Side-chain substitutions in a nanobody modelled against a TfoX N-terminal domain

The target was a TfoX N-terminal domain-containing protein from Candidatus Glassbacteria.

Target sequence: MAWQKPSAQLSGLLAGALAGLACEMRLTFGCPAFYTPGGNLFCGVFENNIFMRLSEPDREQFLQAFPGSAAFEPMKGKPMREYVVPPPELPAELEKLELWLKRSLDYAASLPAKKKKK

Starting nanobody, numbered sequentially along the chain: QVQLQESGGGLVQPGGSLRLSCSASGSISDMDILGWYRQALGKQRELVANIFGEDEIFYIDSVKGRFTISRDNAKNMVYLQMNSLKPEDTAVYFCNAIRFRSRDTYRILGYWGQGTQVTVSS

This is the structural model for those sequences.
Amino acid sequence: MAWQKPSAQLSGLLAGALAGLACEMRLTFGCPAFYTPGGNLFCGVFENNIFMRLSEPDREQFLQAFPGSAAFEPMKGKPMREYVVPPPELPAELEKLELWLKRSLDYAASLPAKKKKK
Amino acid sequence: QVQLQESGGGLVQPGGSLRLSCSASGSISDMDILGWYRQALGKQRELVANIFGEDEIFYIDSVKGRFTISRDNAKNMVYLQMNSLKPEDTAVYFCNAIRFRSRDTYRILGYWGQGTQVTVSS
């Protein structure tokens, strides 16, 4: 299945907001995906959207604050439960984007480290 | 460590042109993202244009067709050609470079210049 190229705008915004924080980037099907040092995915760019992993309380607060949010569903019919896709107004407000990305990183960093594959 | 230094800002009349330059103290060919941001008085910093990888370029709608981002890897320079300038373009402009570090640790390194003032007024 062919996927669209990741947005250069969103890739730059995400990487810029995360610069200097304890995280790693890997390309997954050409799309930037960001991981904690413990190997837990927490955010990235898929096609023309940002996705962010959030704790359940933060996700509930996020959906109230940004009603235009969507489920993250890179495979049709299989939404990823802990992830949200913010509407365009979030990346347009850089300070808010940084705040929510920090919450996303903090949540993922609190999760058990995954077994390192290499 | 890479240092970035902007130049080329100044006072210009509406409809005028400026070319901003960003000089890097090290190689920019290894940078994964090069970009220009701006910050107007009383507003938060916003992305204006960037280059992701070799050739994926983005512009915000308000500058599309008027601004051109480019790079010269041999000279370690990033440019922003700004044509048809409007008072709304008045801001401090910042050069930004991002590098994804080493195969063992994929840290995200960000470098910023000090900014150069662009003022568009009659």
């Amino acid at each position: 299945m062919a996927w669209q190229k990741p947005s250069a705008q969103l890739s730059g915004l995400l990487a810029g907001a995360l610069a200097g924080l304890a995280c790693e980037m890997r390309l997954t099907f050409g799309c930037p995906a960001f991981y904690t040092p413990g190997g837990n995915l927490f955010c990235g760019v898929f096609e023309n959207n940002i996705f962010m992993r959030l704790s359940e309380p933060d996700r509930e607060q996020f959906l109230q604050a940004f009603p235009g949010s969507a489920a993250f569903e890179p495979m049709k019919g299989k939404p990823m439960r802990e992830y949200v896709v913010p509407p365009p107004e979030l990346p347009a407000e850089l300070e808010k984007l940084e705040l929510w990305l920090k919450r996303s990183l903090d949540y993922a960093a609190s999760l058990p480290a995954k077994k390192k594959k290499k | 460590q890479v240092q970035l230094q902007e130049s080329g800002g100044g006072l210009v009349q509406p409809g005028g042109s400026l070319r901003l330059s960003c000089s890097a103290s090290g190689s920019i060919s290894d940078m994964d993202i090069l970009g220009w941001y701006r910050q107007a008085l009383g507003k938060q910093r916003e992305l204006v244009a960037n280059i992701f990888g070799e050739d994926e370029i983005f512009y915000i709608d308000s500058v599309k067709g008027r601004f051109t981002i480019s790079r010269d890897n041999a000279k370690n320079m990033v440019y922003l050609q700004m044509n048809s300038l409007k008072p709304e373009d008045t801001a401090v402009y910042f050069c930004n470079a991002i590098r994804f570090r080493s195969r063992d640790t994929y840290r995200i390194l960000g470098y910023w210049g000090q900014g150069t003032q662009v003022t568009v007024s009659s």

All structures and effects described here were computed by prediction, and none was measured.

1. The first design changed phenylalanine 58 to leucine in the nanobody's CDR2, and predicted affinity was lower. Phe58 had rested against Gln9 in a target helix, whereas the variant could not be placed with confidence. Leucine is also hydrophobic but lacks the broad, flat ring, which may have mattered for covering the glutamine. The starting sequence remained the current lead.

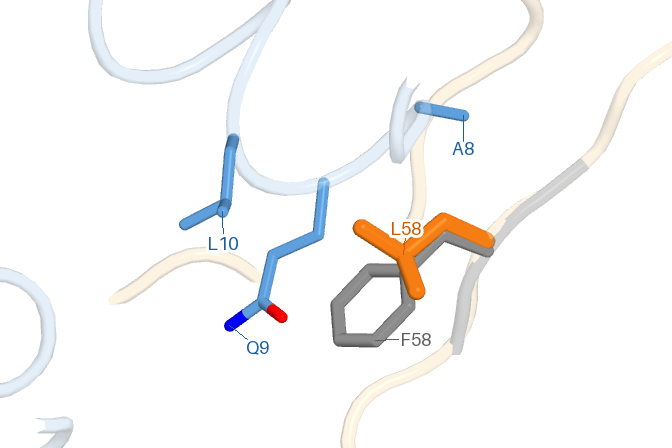
Phenylalanine 58 to leucine, laid onto the earlier pose near target Ala8, Gln9 and Leu10, with the old side chain gray, the new one orange and target residues blue. The close-ups each come from a single predicted structure, whose polar contacts are dashed; the text follows the consensus of the predictions, so the two can differ.

2. Changing tyrosine 106 to glycine in CDR3 was expected to enhance affinity greatly. The tyrosine had lain against target Glu24, and the glycine only grazed Cys23 and Glu24. Elsewhere, however, binder Ile98 reached target Gly12 and binder Ile108 reached target Met25. Losing the bulky ring, or gaining backbone flexibility, probably let the loop settle more closely. This design became the current lead.

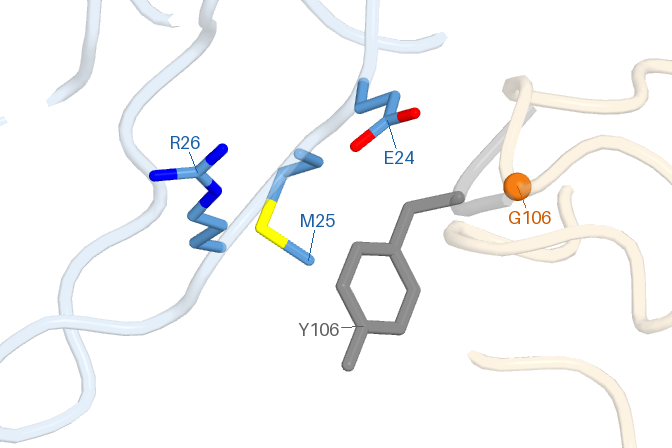
Tyrosine 106 to glycine, beside target Glu24, Met25 and Arg26.

3. The substitution of phenylalanine 100 to methionine in CDR3 was predicted to be harmless, though it offered no gain. The flexible methionine kept the contacts with target Ala15 and Met25 and added Pro32 and Phe34. Meanwhile, binder Ile98 and Ile108 lost the contacts they had just acquired, so gains and losses may have cancelled. Phe100 was retained.

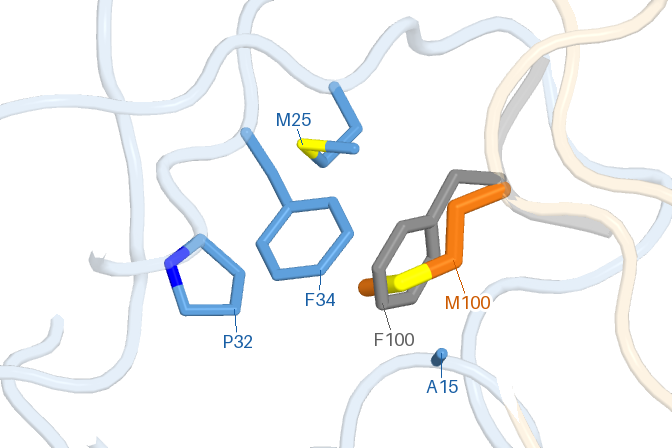
Phenylalanine 100 to methionine, among target Ala15, Met25, Pro32 and Phe34.

4. With glycine 110 changed to glutamate in CDR3, the modelled interaction became much weaker. The glycine had only brushed target Ala19, and the variant had no reliable placement. A charged side chain may have been hard to accommodate beside this small nonpolar residue, or the loop may have needed glycine's freedom of shape. The substitution was dropped.

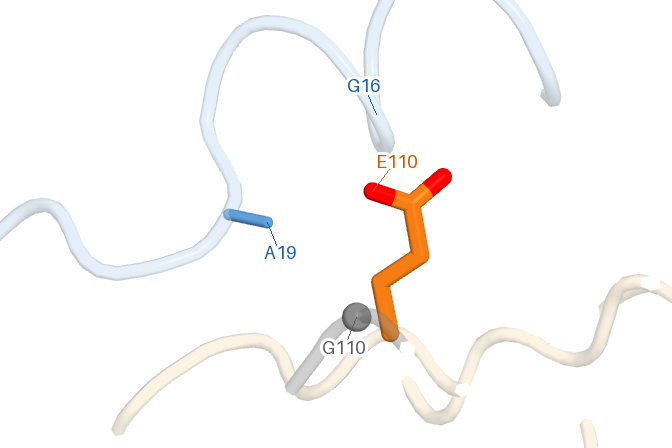
Glycine 110 to glutamate, near target Gly16 and Ala19.

5. The next design combined three CDR3 substitutions: phenylalanine 100 to valine, arginine 107 to phenylalanine and leucine 109 to phenylalanine. The predicted effect was strongly negative, and the current lead stood. In that lead, Phe100 met target Ala15 and Met25, Arg107 lay along Leu21 and Ala22, and Leu109 scarcely reached Ala19. The variant's position on the target was uncertain. Valine's shorter reach or crowding by the new rings could have contributed, but their effects could not be separated.

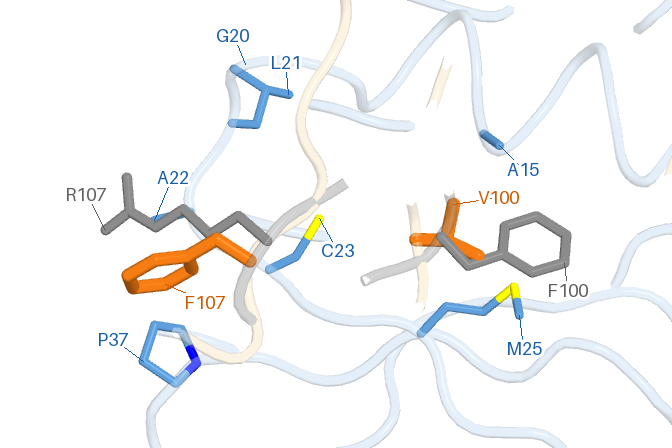
Arginine 107 to phenylalanine and phenylalanine 100 to valine, with target residues including Ala15, Leu21, Ala22 and Met25.

6. Changing phenylalanine 58 to arginine in CDR2 was expected to reduce affinity sharply, and it was not kept. The ring's contact with target Gln9 gave way to a model with no dependable binding arrangement. As neither leucine nor the charged, flexible arginine could stand in for it, the aromatic face itself appeared to suit this part of the helix.

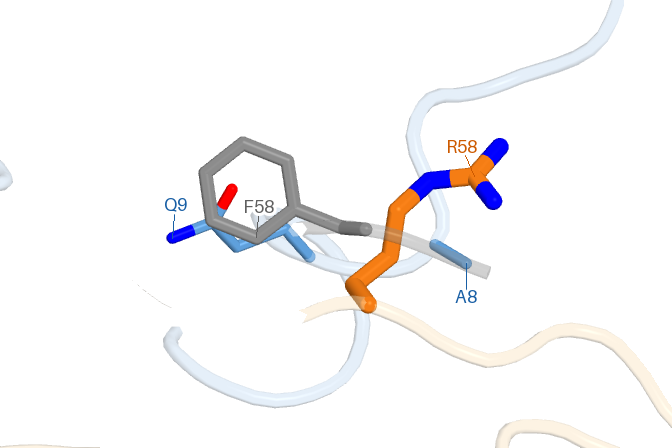
Phenylalanine 58 to arginine, next to target Ala8 and Gln9.

7. Aspartate 55 to asparagine in CDR2 was tried together with arginine 107 to threonine and glycine 110 to tyrosine in CDR3. Predicted affinity was far lower, and all three were discarded. Asp55 had made no consistent contact, Arg107 had rested on target Leu21 and Ala22, and Gly110 had skimmed Ala19. No trustworthy complex emerged. Together with the earlier glutamate result, this was consistent with limited room at position 110, although the other substitutions could also have been responsible.

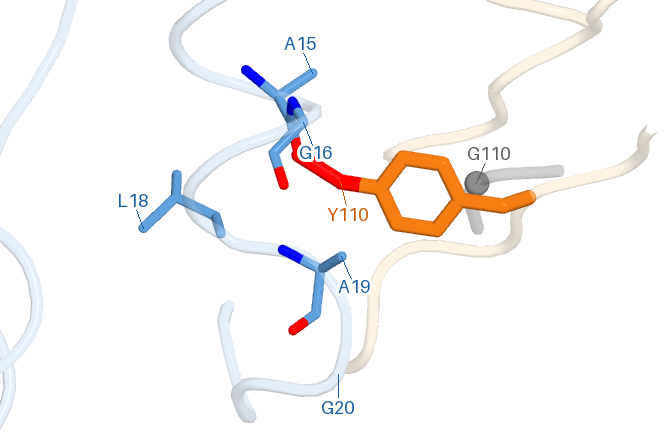
Glycine 110 to tyrosine, near target Ala15, Gly16, Leu18, Ala19 and Gly20.

8. The substitution of isoleucine 98 to glycine in CDR3 was predicted to be very harmful. Ile98 had covered Gly12 and Ala15 of the target helix, and without it the nanobody could not be positioned confidently. Such small residues leave a shallow surface that a branched hydrophobic side chain can fill, and glycine presumably left it bare. The isoleucine stayed.

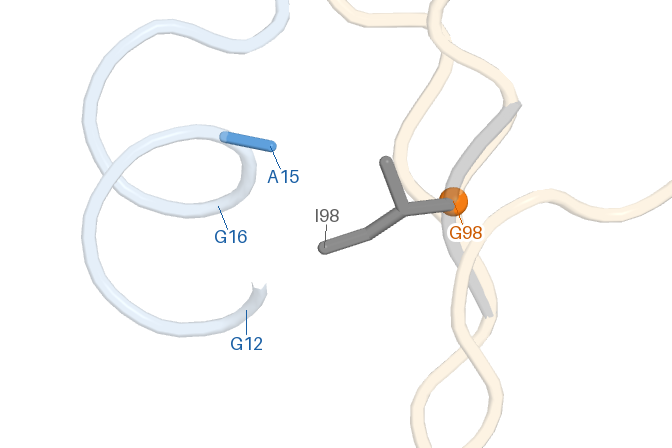
Isoleucine 98 to glycine, laid onto the earlier pose beside target Gly12, Ala15 and Gly16.

9. When isoleucine 108 was changed to asparagine in CDR3, the modelled interaction weakened greatly. The isoleucine had nestled among target Ala15, Leu18, Ala19, Met25 and Phe34, while its backbone formed a hydrogen bond with that of Gly20. The variant gave no convincing placement, probably because a polar amide pays to shed water and gains little in so nonpolar a pocket. The current lead was unchanged.

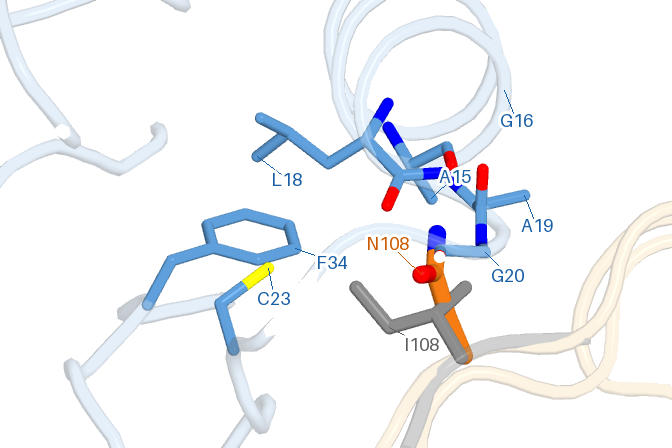
Isoleucine 108 to asparagine, laid onto the earlier pose among target residues including Ala15, Leu18, Ala19, Gly20 and Phe34.

10. For glycine 53 to leucine in CDR2, the predicted effect was positive. The glycine had no lasting contact, but the leucine reached Leu27 on a target strand, as did binder Phe100. In exchange, binder Ile33, Ile98 and Phe100 lost contact with target Ser11, Gly12 and Ala15, respectively. The new hydrophobic cluster apparently outweighed these losses along the helix. This design became the current lead, carrying Leu53 alongside Gly106.

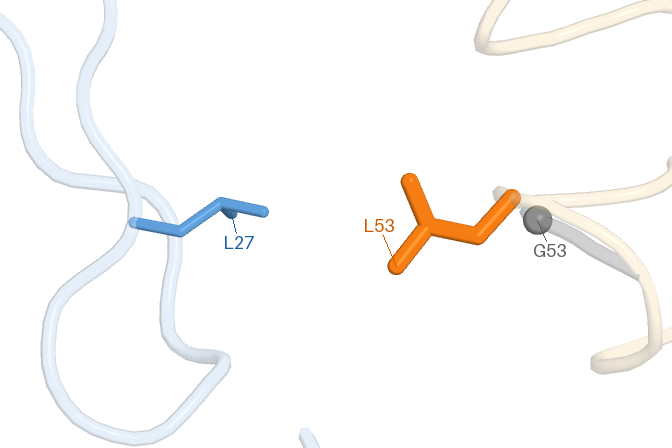
Glycine 53 to leucine, beside target Leu27.

11. Changing phenylalanine 52 to leucine in CDR2 made predicted affinity much lower. Phe52 had sat against Ala8 and Ser11 of the target helix, and the leucine variant had no well-defined position. Hydrophobicity alone seemed insufficient here, with the size or flatness of the ring probably needed for a close fit. Phe52 was kept.

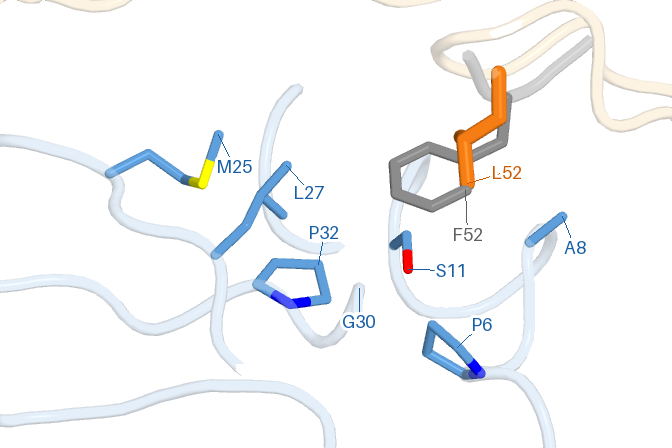
Phenylalanine 52 to leucine, with target residues including Pro6, Ala8, Ser11 and Pro32.

12. Isoleucine 33 to valine in CDR1 was combined with isoleucine 108 to aspartate and leucine 109 to isoleucine in CDR3. The set was expected to reduce affinity severely and was not carried forward. Ile33 had touched target Gly12, Leu109 had grazed Ala19, and Ile108 had lain against Leu18, Ala19, Glu24, Met25 and Phe34. The new complex could not be modelled reliably. Given the asparagine result, a charge in this largely nonpolar pocket was a plausible cause, but the aspartate was not tested alone.

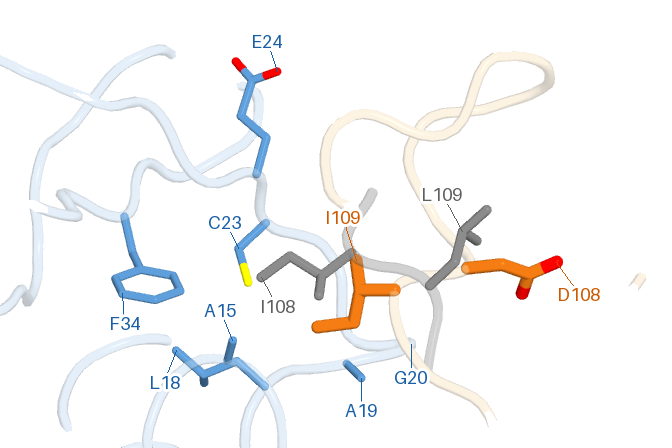
Isoleucine 108 to aspartate and leucine 109 to isoleucine, laid onto the earlier pose near target residues including Leu18, Ala19, Glu24 and Phe34.

13. Glycine 110 to glutamate in CDR3 was tried again, now with Leu53 present, and was predicted to be very harmful. Once more, a glancing contact with target Ala19 was replaced by an uncertain placement. So slight a contact could not explain the loss, which suggested a need for space or backbone flexibility in both backgrounds. The glycine remained.

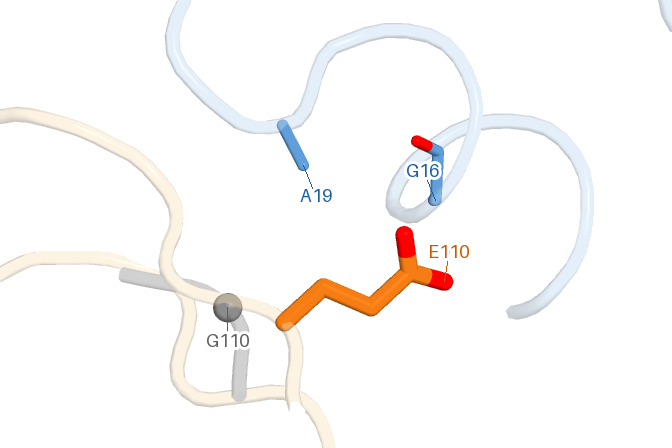
Glycine 110 to glutamate in the Leu53 background, near target Gly16 and Ala19.

14. The next design joined glutamate 56 to asparagine in CDR2 with arginine 99 to asparagine and phenylalanine 100 to methionine in CDR3. The modelled interaction became stronger. Position 56 traded a salt bridge with target Lys5 for a hydrogen bond to the backbone of Pro6, while position 99 had no stable contact before or after. Phe100 had touched target Met25 and Leu27, whereas Met100 lay against Ala15, Met25 and Phe34 and formed a backbone hydrogen bond with Met25. Binder Ile33, Phe52 and Arg101 gained contact with target Ser11, Pro6 and Met25, respectively, although Ile108 lost Met25. The new hydrogen bonds may have helped, but this comparison could not credit any one substitution. All three entered the current lead.

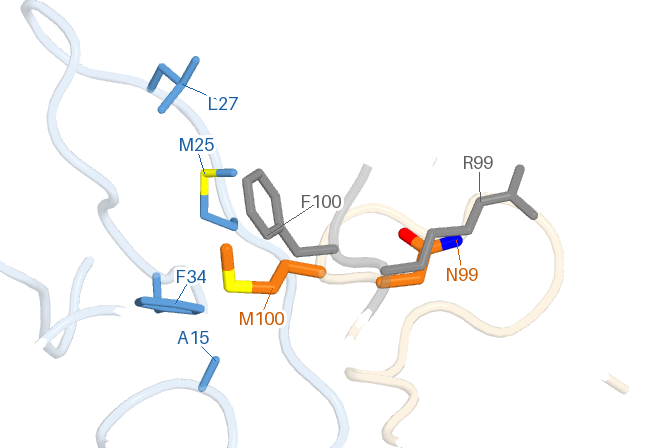
Phenylalanine 100 to methionine and arginine 99 to asparagine, near target Ala15, Met25, Leu27 and Phe34.

15. The predicted effect of phenylalanine 52 to lysine in CDR2 was strongly negative, and the substitution was rejected. By now the ring touched target Pro6, Ala8, Ser11 and Pro32, and the lysine variant found no secure arrangement. A slender, charged chain was probably a poor match for this mostly nonpolar surface. The earlier leucine result suggested that losing the ring mattered even without the charge.

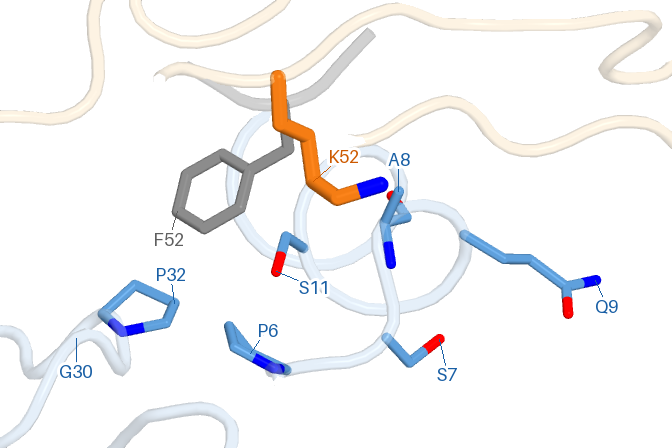
Phenylalanine 52 to lysine, laid onto the earlier pose among target residues including Pro6, Ala8, Ser11 and Pro32.

16. With isoleucine 108 changed to methionine in CDR3, predicted affinity was far lower. Methionine kept target Leu18, Ala19, Phe34 and the backbone bond to Gly20, and it added Ala15, but it lost Cys23 and the backbone bond to Leu21. Binder Met100 and Arg101 lost their hydrogen bond and contact, respectively, with target Met25, and Ile33 lost Ser11. New contacts in CDR2, including a salt bridge from Asp55 to target Lys5, did not compensate. Isoleucine's compact, branched shape may have held CDR3 in register with the target backbone, and it was retained.

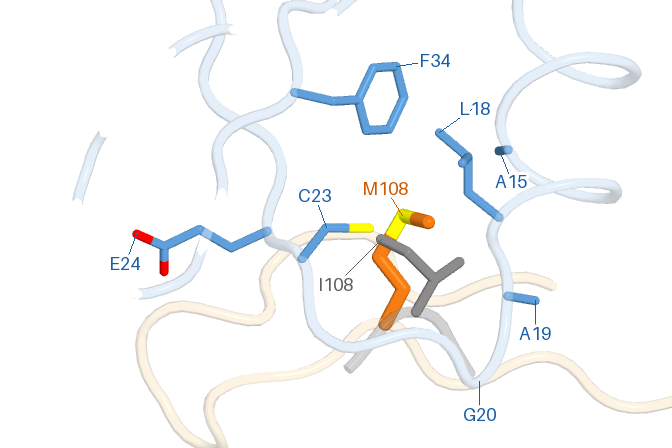
Isoleucine 108 to methionine, among target residues including Ala15, Leu18, Ala19, Gly20, Cys23 and Phe34.

17. Reverting methionine 100 to phenylalanine in CDR3 was expected to reduce affinity. The ring touched only target Met25, giving up Ala15, Phe34 and the backbone bond to Met25. Binder Arg101 also lost Met25, and Ile108 lost its backbone bond to target Leu21. Methionine's flexibility therefore seemed to help the loop fit, although the benefit depended on context, since the two residues had been about equivalent in design 3. Met100 was kept.

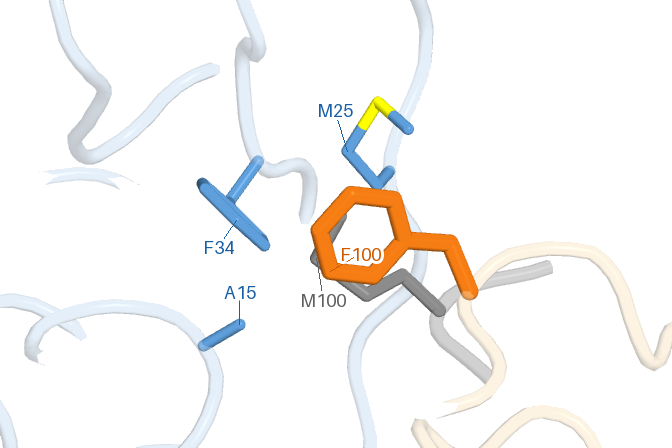
Methionine 100 to phenylalanine, beside target Ala15, Met25 and Phe34.

The best design overall was design 14, which carried Leu53, Asn56, Asn99, Met100 and Gly106. Its interface was modelled with confidence, and its predicted affinity was far higher than that of the starting nanobody.

Final sequence: QVQLQESGGGLVQPGGSLRLSCSASGSISDMDILGWYRQALGKQRELVANIFLEDNIFYIDSVKGRFTISRDNAKNMVYLQMNSLKPEDTAVYFCNAINMRSRDTGRILGYWGQGTQVTVSS

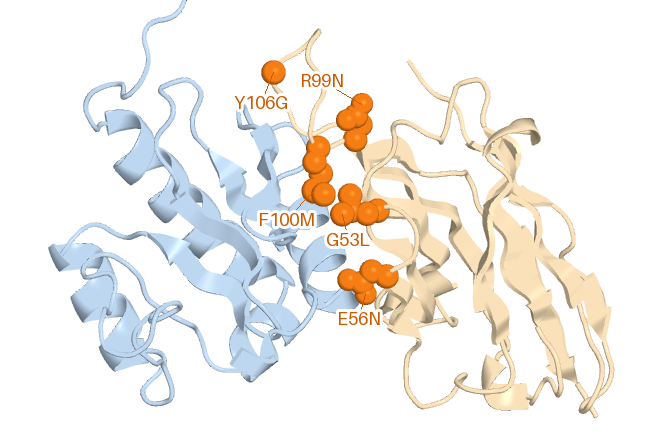
The final complex, with the target pale blue, the binder pale orange and the side chains that differ from the start as orange spheres.

Taken together, the predictions favored close, largely nonpolar contact with the target's first helix and the nearby strands. In CDR2, they preferred aromatic rings at position 52, against target Pro6, Ala8, Ser11 and Pro32, and at position 58, against Ala8 and Gln9. A leucine at 53 extended the interface to target Leu27. Binder Asn50 and Asn56 bonded to the target backbone, although their individual contributions were not isolated.

In CDR3, the predictions favored isoleucine at 98 over target Ala15, and isoleucine at 108 in the pocket formed by Leu18, Ala19, Cys23 and Phe34. In the final context, they also preferred a flexible methionine at 100 against Ala15, Met25 and Phe34. Glycine was favored at 106 and 110, perhaps because it let the loop approach closely enough to hydrogen-bond with the target backbone at Gly20, Leu21, Cys23 and Met25. The changes to avoid, on these predictions, were aliphatic or charged replacements for the two CDR2 rings, removal of the side chain at 98, a polar or unbranched residue at 108, and large side chains at 106 or 110.